Target: DUF7344 domain-containing protein from Haladaptatus halobius

Target sequence: MTLCKHTTHDIPVDALMKVLTDPCRRTVLSYLRTKDTDIAILDELAGYVQNNVEAIRSHYQAQIVLVHQHLPALADHRLIEYDTRHQTIRYRESTVGEAFLKVTAQGE

Starting minibinder: MERELRKLVEKAYALYEKDPRRPFAVESENIRIEYRDGEWRFYVRRNGRVYRFAVPVEGNSLETVYRLALIMVVIIAIQEAREAQ

Co-folded model of the target and the binder:
């Protein structure tokens, strides 16, 4: 067993940056961090993405890309918890997520 | 490292604004920025590791590109702090 190099919850920096280059995924994280609760339903998230990501032209398109591409990618990197049965999304607090929020706030 | 990034980005963006069709690279002690093939490419060297990140020019303002690079630098700092404990 190798010494702690393979902690399953650590995200390599290169992989995380790949996730964050997509504007839809950044928009999702930004929305979730601003809510009073850390949970959202898919329908509300799709509406927000449609209104804030130029490449997304409809609510239906937003739902499709979120369900099949972006939410699974964010969940695989442990930035969110995605419950496909209840169609709910929960923001996961992390030191990495804190860095994202801090830098985004500074740039505003 | 954030100051190093800011200085190098200022240099890179000045070259970009002078001629956005010409590829280039700028480098400092720990950071290299390349602009080519429709992408911004960042390389950060720390403690024997090289971290890299690329983002398309299309669809990403210069401000967005800078913020992403800054996020990378901050995340590297957090990872290093964890490893030092």
């Amino acid at each position: 067993m190798t010494l702690c190099k393979h902690t399953t919850h650590d995200i390599p920096v290169d992989a995380l940056m790949k996730v964050l280059t997509d504007p839809c995924r950044r928009t999702v994280l930004s929305y979730l961090r601003t809510k009073d609760t850390d949970i959202a339903i898919l329908d509300e998230l799709a509406g927000y993405v449609q209104n804030n990501v130029e490449a997304i032209r409809s609510h239906y398109q937003a739902q499709i890309v979120l369900v099949h591409q972006h939410l699974p990618a964010l969940a695989d990197h442990r930035l969110i918890e995605y419950d496909t049965r209840h169609q709910t999304i929960r923001y996961r607090e992390s030191t990495v997520g804190e860095a994202f929020l801090k830098v985004t706030a500074q740039g505003e | 490292m954030e100051r190093e990034l800011r200085k190098l980005v200022e240099k890179a963006y000045a070259l970009y604004e002078k001629d956005p069709r010409r590829p280039f690279a700028v480098e400092s002690e720990n950071i290299r920025i390349e602009y080519r093939d429709g992408e911004w490419r960042f390389y950060v060297r720390r403690n024997g590791r090289v971290y890299r990140f690329a983002v398309p020019v299309e669809g990403n303002s210069l401000e967005t590109v800078y913020r992403l690079a800054l996020i990378m630098v901050v995340i590297i700092a957090i990872q290093e702090a964890r490893e030092a404990q």

Every structure and every change in binding described here is a computed prediction, and none has been measured.

## Variant 1

Problem: What does p.Met72Phe, in the binder's second helix, do to the starting design, our first reference?

Solution: The modelled interface deteriorates. Methionine rests against target Met17, and phenylalanine reaches Val13 as well, but binder Gln79 loses its hydrogen bond to the backbone of target Ile11. The rigid ring may be too bulky here.

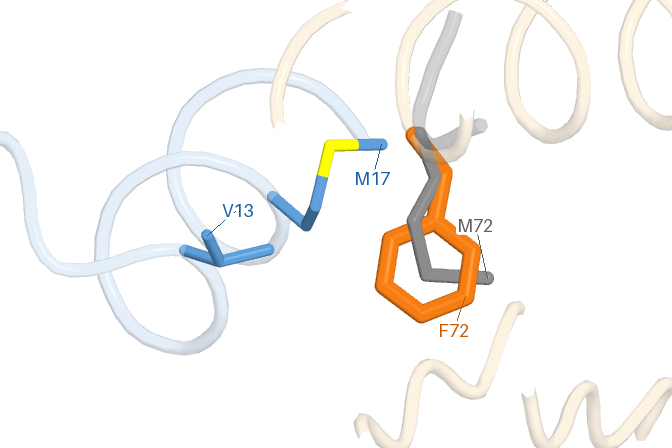
The p.Met72Phe replacement near target Val13 and Met17, with the old side chain gray, the new one orange and target residues blue. Dashes in these pictures mark polar contacts in a single prediction; the text follows the consensus of the predictions, so the two can differ.

## Variant 2

Problem: How do p.Tyr51Phe, p.Asn60Leu and p.Gln79Glu fare together?

Solution: Predicted binding is far weaker, and the model cannot place the binder reliably. In the reference, Tyr51 lies against target Val13, Asn60 grazes target Arg26, and Gln79 bonds to the target backbone. Glutamate cannot donate that hydrogen bond, which may contribute.

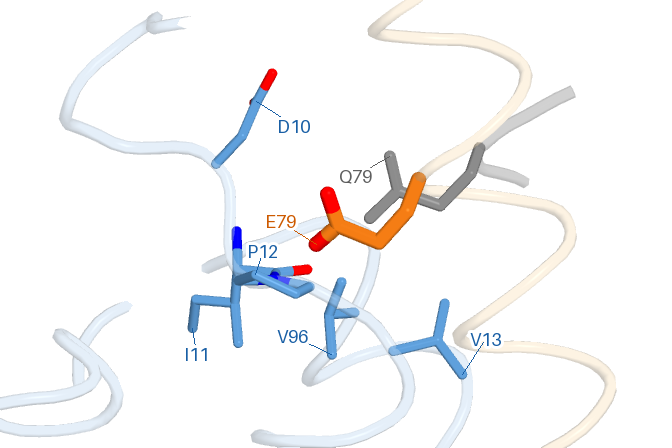
The p.Gln79Glu replacement, laid onto the earlier pose, with target Asp10, Ile11 and Val13.

## Variant 3

Problem: What follows from p.Arg52Leu with p.Leu68Ile?

Solution: The variant is far less likely to bind, by the model, and its placement is uncertain. Arg52 had a backbone hydrogen bond to target Asp14, while Leu68 met target Met17 and Leu20. Isoleucine branches nearer the backbone and may fit poorly, though either replacement could be responsible.

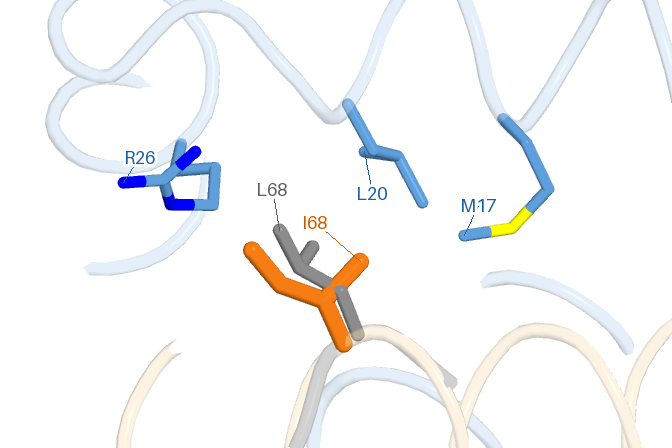
The p.Leu68Ile replacement, laid onto the earlier pose, with target Met17, Leu20 and Arg26.

## Variant 4

Problem: What happens with p.Ala54Phe in the fourth strand and p.Ile75Val in the second helix?

Solution: The pair is inferior by the score. Phe54 loses alanine's faint touch on target Thr21. Val75 keeps target Val13 and Val96 but trades Leu16 for Thr95, so the shorter side chain may fill this hydrophobic patch less well.

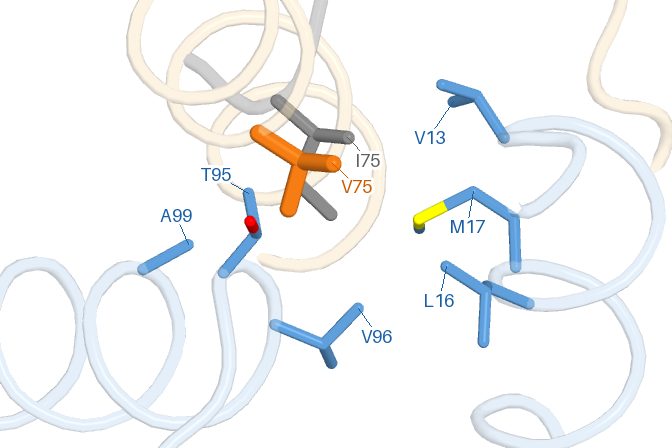
The p.Ile75Val replacement among target Val13, Leu16, Thr95 and Val96.

## Variant 5

Problem: How does the second helix take p.Glu63Lys and p.Leu68Gln?

Solution: The variant is predicted to bind far more weakly, with no trustworthy arrangement of the complex. Glu63 only skimmed target Gly107. A polar amide at position 68, facing target Met17 and Leu20, is a plausible cost, although the charge reversal may also matter.

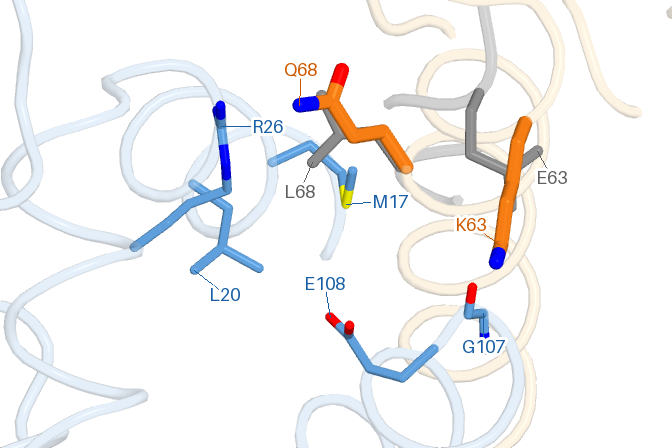
The p.Leu68Gln and p.Glu63Lys replacements, laid onto the earlier pose, with target Met17, Leu20 and Gly107.

## Variant 6

Problem: What comes of p.Phe53His, p.Thr64Lys and p.Leu70Val?

Solution: The modelled interface deteriorates sharply, leaving the binder's position in doubt. Phe53 had covered target Met17 and Thr21, and Leu70 target Val103, so both hydrophobic contacts may suffer. Lys64 also puts a positive charge where threonine brushed target Arg26.

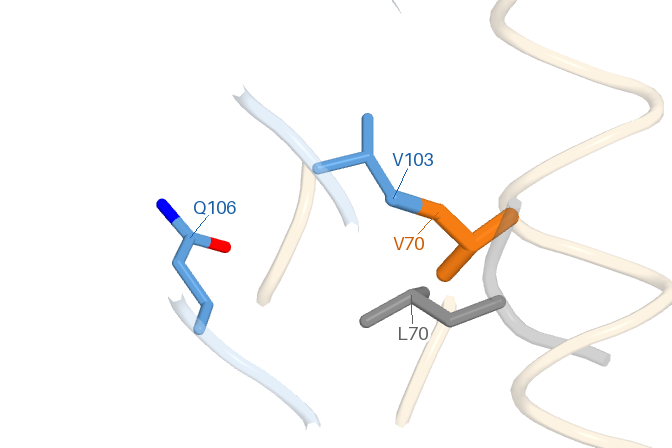
The p.Leu70Val replacement beside target Val103 and Gln106.

## Variant 7

Problem: What is the effect of p.Tyr51His in the fourth strand with p.Glu58Arg in a loop?

Solution: Predicted binding is stronger, and this becomes the reference. Histidine leans on target Val13 just as tyrosine did, and position 58 has no lasting contact before or after. The contacts do not explain the gain.

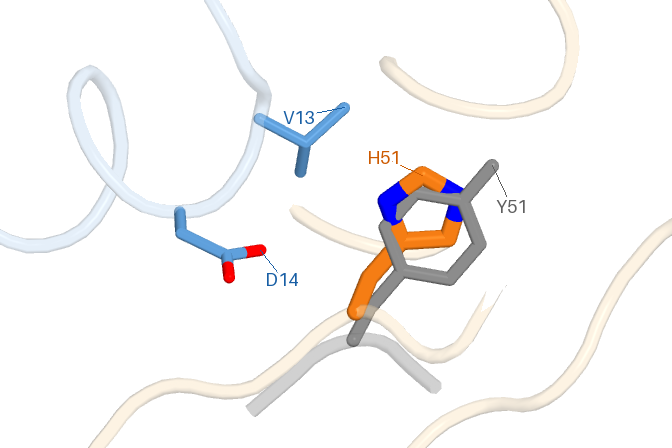
The p.Tyr51His replacement beside target Val13 and Asp14.

## Variant 8

Problem: How do p.Leu68Phe and p.Gln79Leu perform on this reference?

Solution: They are far inferior by the score, and the model finds no dependable docking. Leucine cannot make the Gln79 side-chain hydrogen bond to target Ile11. The ring at position 68 may also lack room against target Met17 and Leu20 with its present neighbours.

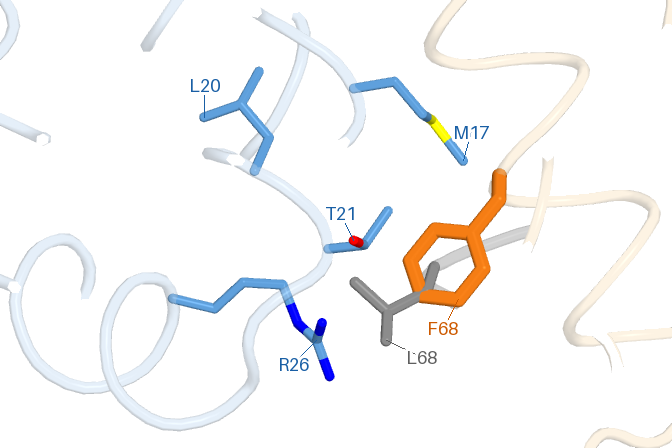
The p.Leu68Phe replacement near target Met17, Leu20, Thr21 and Arg26.

## Variant 9

Problem: What does p.Ile71Ala do in the middle of the second helix?

Solution: The modelled interface improves, and the replacement is carried forward. Alanine still meets target Phe100 and Val103. Binder Leu68, Ile75 and Gln79 gain target Thr21, Phe100 and Val96 respectively, while Met72 loses target Val13. The small side chain probably lets the helix settle closer.

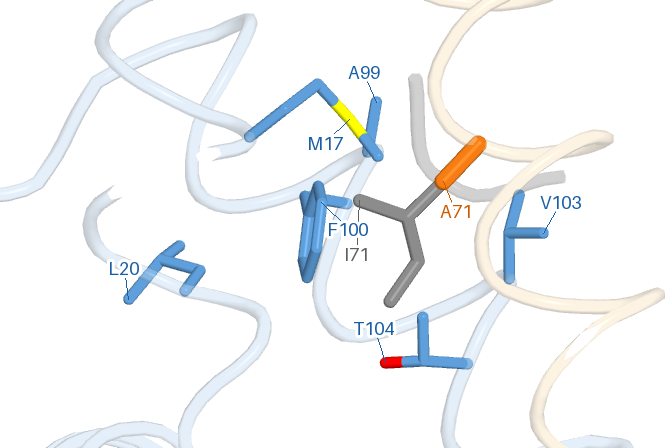
The p.Ile71Ala replacement facing target Phe100 and Val103.

## Variant 10

Problem: With Ala71 in place, what does p.Leu68Phe do alone?

Solution: The variant is predicted to bind more weakly. The ring adds target Met17, Arg26 and Thr104 to leucine's Thr21 and Phe100. However, binder His51 and Ile75 let go of target Val13, and Phe53 of target Met17, suggesting that the ring displaces other contacts.

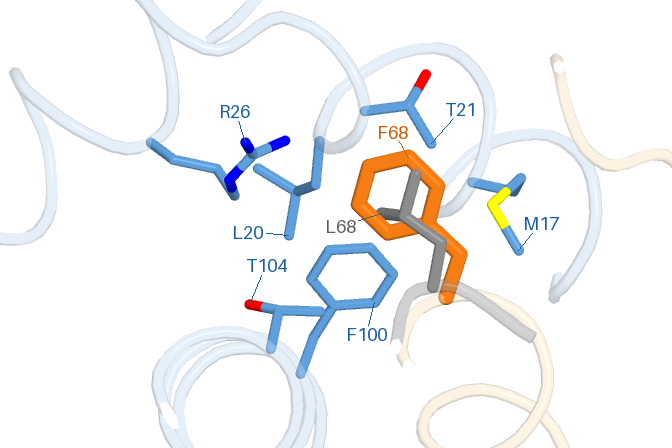
The p.Leu68Phe replacement among target Met17, Thr21, Arg26, Phe100 and Thr104.

## Variant 11

Problem: What results from p.Arg52Thr, p.Leu68Ile and p.Arg82Glu?

Solution: Predicted binding is much weaker. Arg82 formed a salt bridge with target Asp10 and a hydrogen bond with Thr95; glutamate loses both and probably repels Asp10. Ile68 keeps target Phe100 but drops Thr21, and Thr52 gives up a marginal contact with target Asp14.

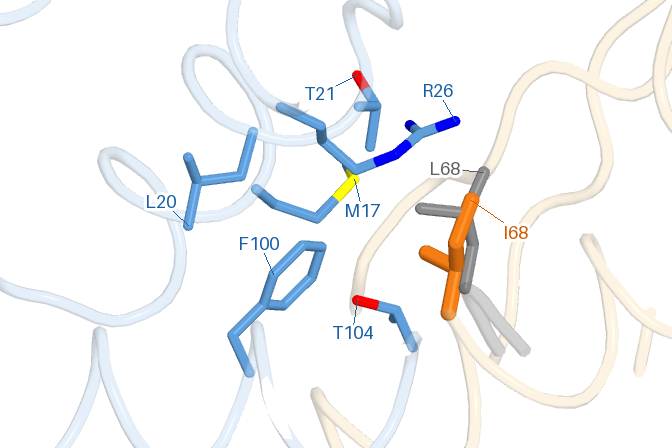
The p.Leu68Ile replacement near target Thr21 and Phe100.

## Variant 12

Problem: How do p.Arg67Leu, p.Val74Glu and p.Ile76Met affect the second helix's fit?

Solution: The modelled interface deteriorates greatly. Leu67 touches target Thr104 and Gly107 but lacks arginine's hydrogen bond to Gln106. Glu74 loses valine's light contact with target Ala99 and Val103, and Met76 loosens the hold on target Val13. Each loss could contribute.

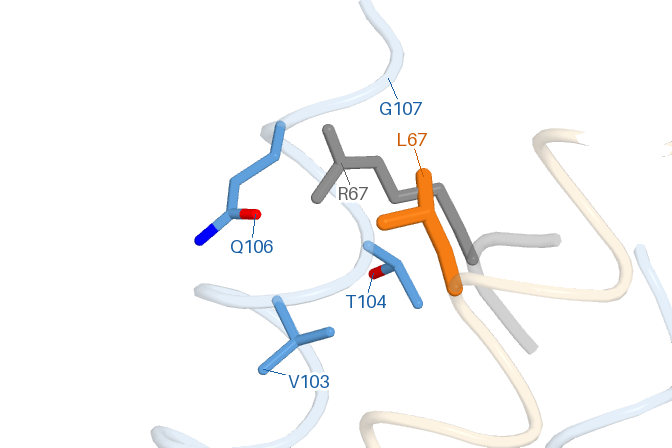
The p.Arg67Leu replacement beside target Thr104, Gln106 and Gly107.

## Variant 13

Problem: What does p.Arg46Tyr do in the third strand?

Solution: By the model, the variant is much less likely to bind. Neither side chain engages the target consistently, yet binder His51 and Ile75 lose target Val13, and Leu68 loses target Thr21, while other contacts form. The effect appears indirect, and its cause is unclear.

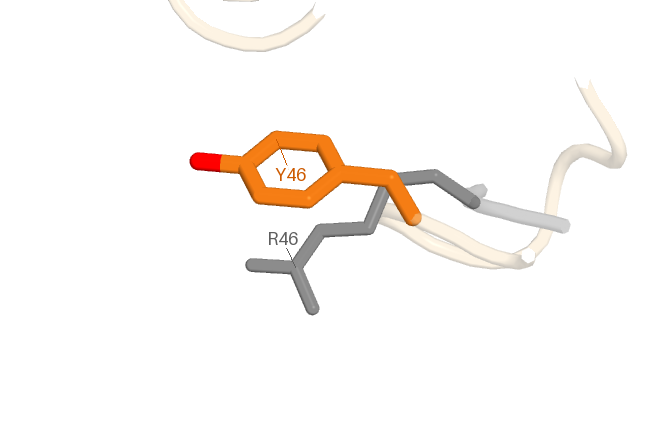
The p.Arg46Tyr replacement, with the old binder laid onto the new pose and no target residue close enough to draw.

## Variant 14

Problem: What happens when the loop replacement p.Pro23Ile accompanies p.Leu68Phe?

Solution: The variant is far inferior by the score. Phe68 makes the same contacts as in variant 10, with the same losses at target Val13 and Met17. Position 23 stays clear of the target, so removing proline may instead unsettle the binder's loop.

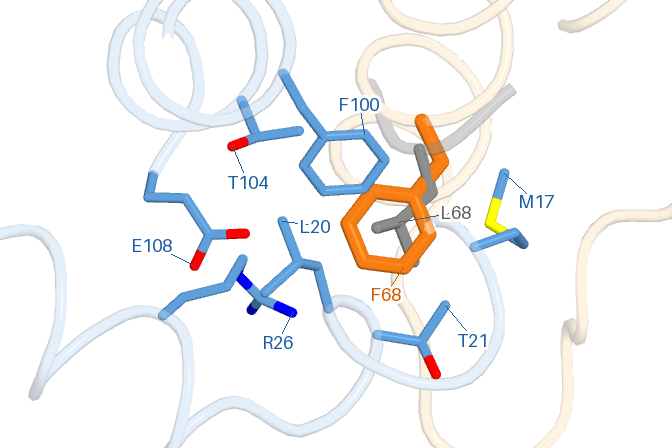
The p.Leu68Phe replacement with target Met17, Thr21, Arg26, Phe100 and Thr104.

## Variant 15

Problem: What do p.Leu68Phe, p.Met72Ala and p.Gln79Leu do together?

Solution: The variant is predicted to bind more tightly and becomes the reference. The binder shifts, and Phe68 adds target Arg26 and Thr104 to Thr21 and Phe100. Ala72 retains target Met17, while Leu79 gives up the hydrogen bond and only grazes target Ile11 and Val96.

Variant 8 had the same Phe68 and Leu79 but larger residues at 71 and 72. The two alanines may make room for the shift that accommodates the ring, though no variant tests Ala72 alone.

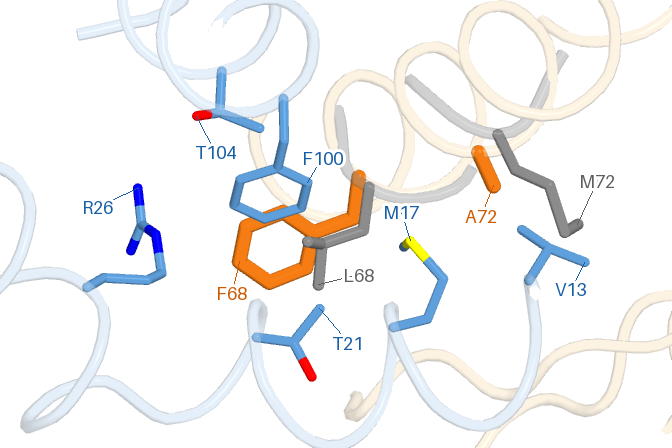
The p.Leu68Phe and p.Met72Ala replacements, with the old binder laid onto the new pose, near target Met17, Thr21, Arg26 and Phe100.

## Variant 16

Problem: How do p.Arg58Ala and p.Ala72Gly compare with the reference?

Solution: Predicted binding is essentially unchanged, so the reference stays. Position 58 remains out of contact, and Gly72 only skims target Val13 and Met17. Binder Ile75 gains target Phe100 and Leu79 gains target Pro12, perhaps offsetting the lost methyl group.

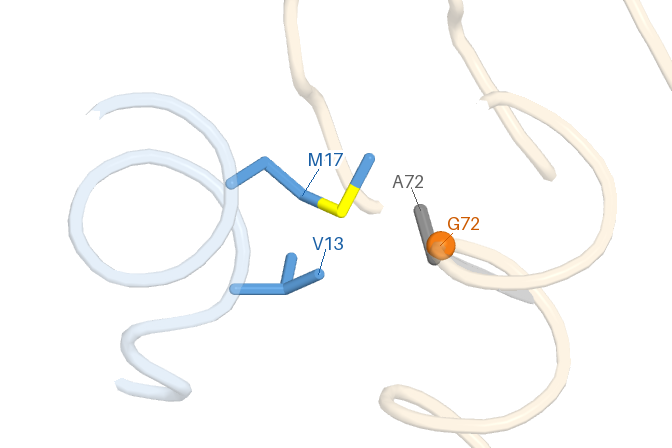
The p.Ala72Gly replacement near target Val13 and Met17.

## Variant 17

Problem: What is the outcome of p.Arg67Tyr with p.Ile78Met?

Solution: The variant is less likely to bind, by the model. Tyr67 keeps target Val103, Gln106 and Gly107 but loses Thr104 and the hydrogen bond to Gln106. Met78 extends from target Thr95 to Val96 and Ala99, while binder Ile75 trades target Val13 for Phe100. The added contacts apparently fail to compensate.

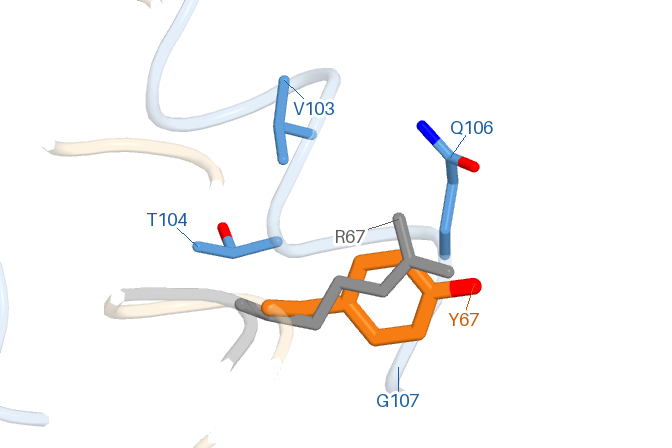
The p.Arg67Tyr replacement beside target Val103, Thr104, Gln106 and Gly107.

## Variant 18

Problem: What do p.Arg49Tyr in the fourth strand and p.Glu83Lys in the second helix bring?

Solution: The score is about level, and neither is kept. Tyr49 gains target His9. Lys83 removes a like-charge pairing with target Asp10 and hydrogen bonds to the backbone of Thr8. These peripheral contacts may be too exposed to add much.

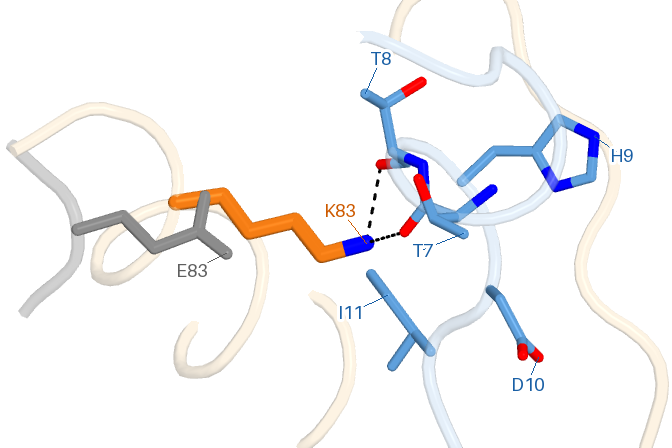
The p.Glu83Lys replacement near target Thr8, His9 and Asp10.

## Variant 19

Problem: How do p.Asn30Val, p.Val50Leu and p.Ile75Met fare?

Solution: Predicted binding is far weaker. Position 30 stays out of contact, and Leu50 loses a faint touch on target Cys4. Met75 adds target Leu16, Ala99 and Phe100 to Val13 and Val96, but the binder moves, Arg67 leaving target Val103 and Ile76 leaving target Val13. The longer side chain may disturb the helix's seating.

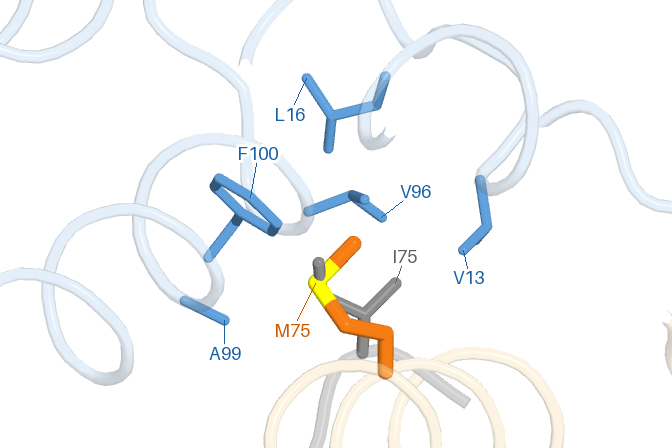
The p.Ile75Met replacement, with the old binder laid onto the new pose, among target Val13, Leu16, Val96, Ala99 and Phe100.

## What the target wants

The best design is variant 15, carrying p.Tyr51His, p.Glu58Arg, p.Leu68Phe, p.Ile71Ala, p.Met72Ala and p.Gln79Leu. It is far superior to the start by the score, and its interface is confidently modelled.

Final sequence: MERELRKLVEKAYALYEKDPRRPFAVESENIRIEYRDGEWRFYVRRNGRVHRFAVPVRGNSLETVYRFALAAVVIIAILEAREAQ

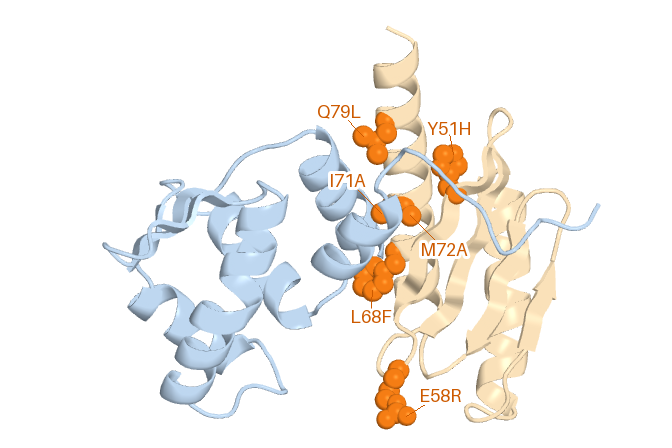
The final complex, with the target pale blue, the binder pale orange and side chains that differ from the start as orange spheres.

The predictions favor a mostly hydrophobic binder helix seated against the target's helices. They favor small residues at binder position 71, facing target Phe100 and Val103, and at 72, facing target Met17. Phe68, reaching target Thr21, Arg26, Phe100 and Thr104, is favored only in the company of Ala71, Ala72 and Leu79.

Around this centre, the predictions favor keeping binder Phe53 over target Val13 and Met17, Leu70 on target Val103, and Ile75 and Ile76 on target Val13, with Arg67 hydrogen bonding to target Gln106. Much of that evidence comes from combined replacements.

They disfavor a ring at binder position 72 and, less certainly, isoleucine or glutamine at 68 and glutamate at 82, near target Asp10. They also give no reason to chase extra contacts from a larger side chain when it pulls its neighbours off the target.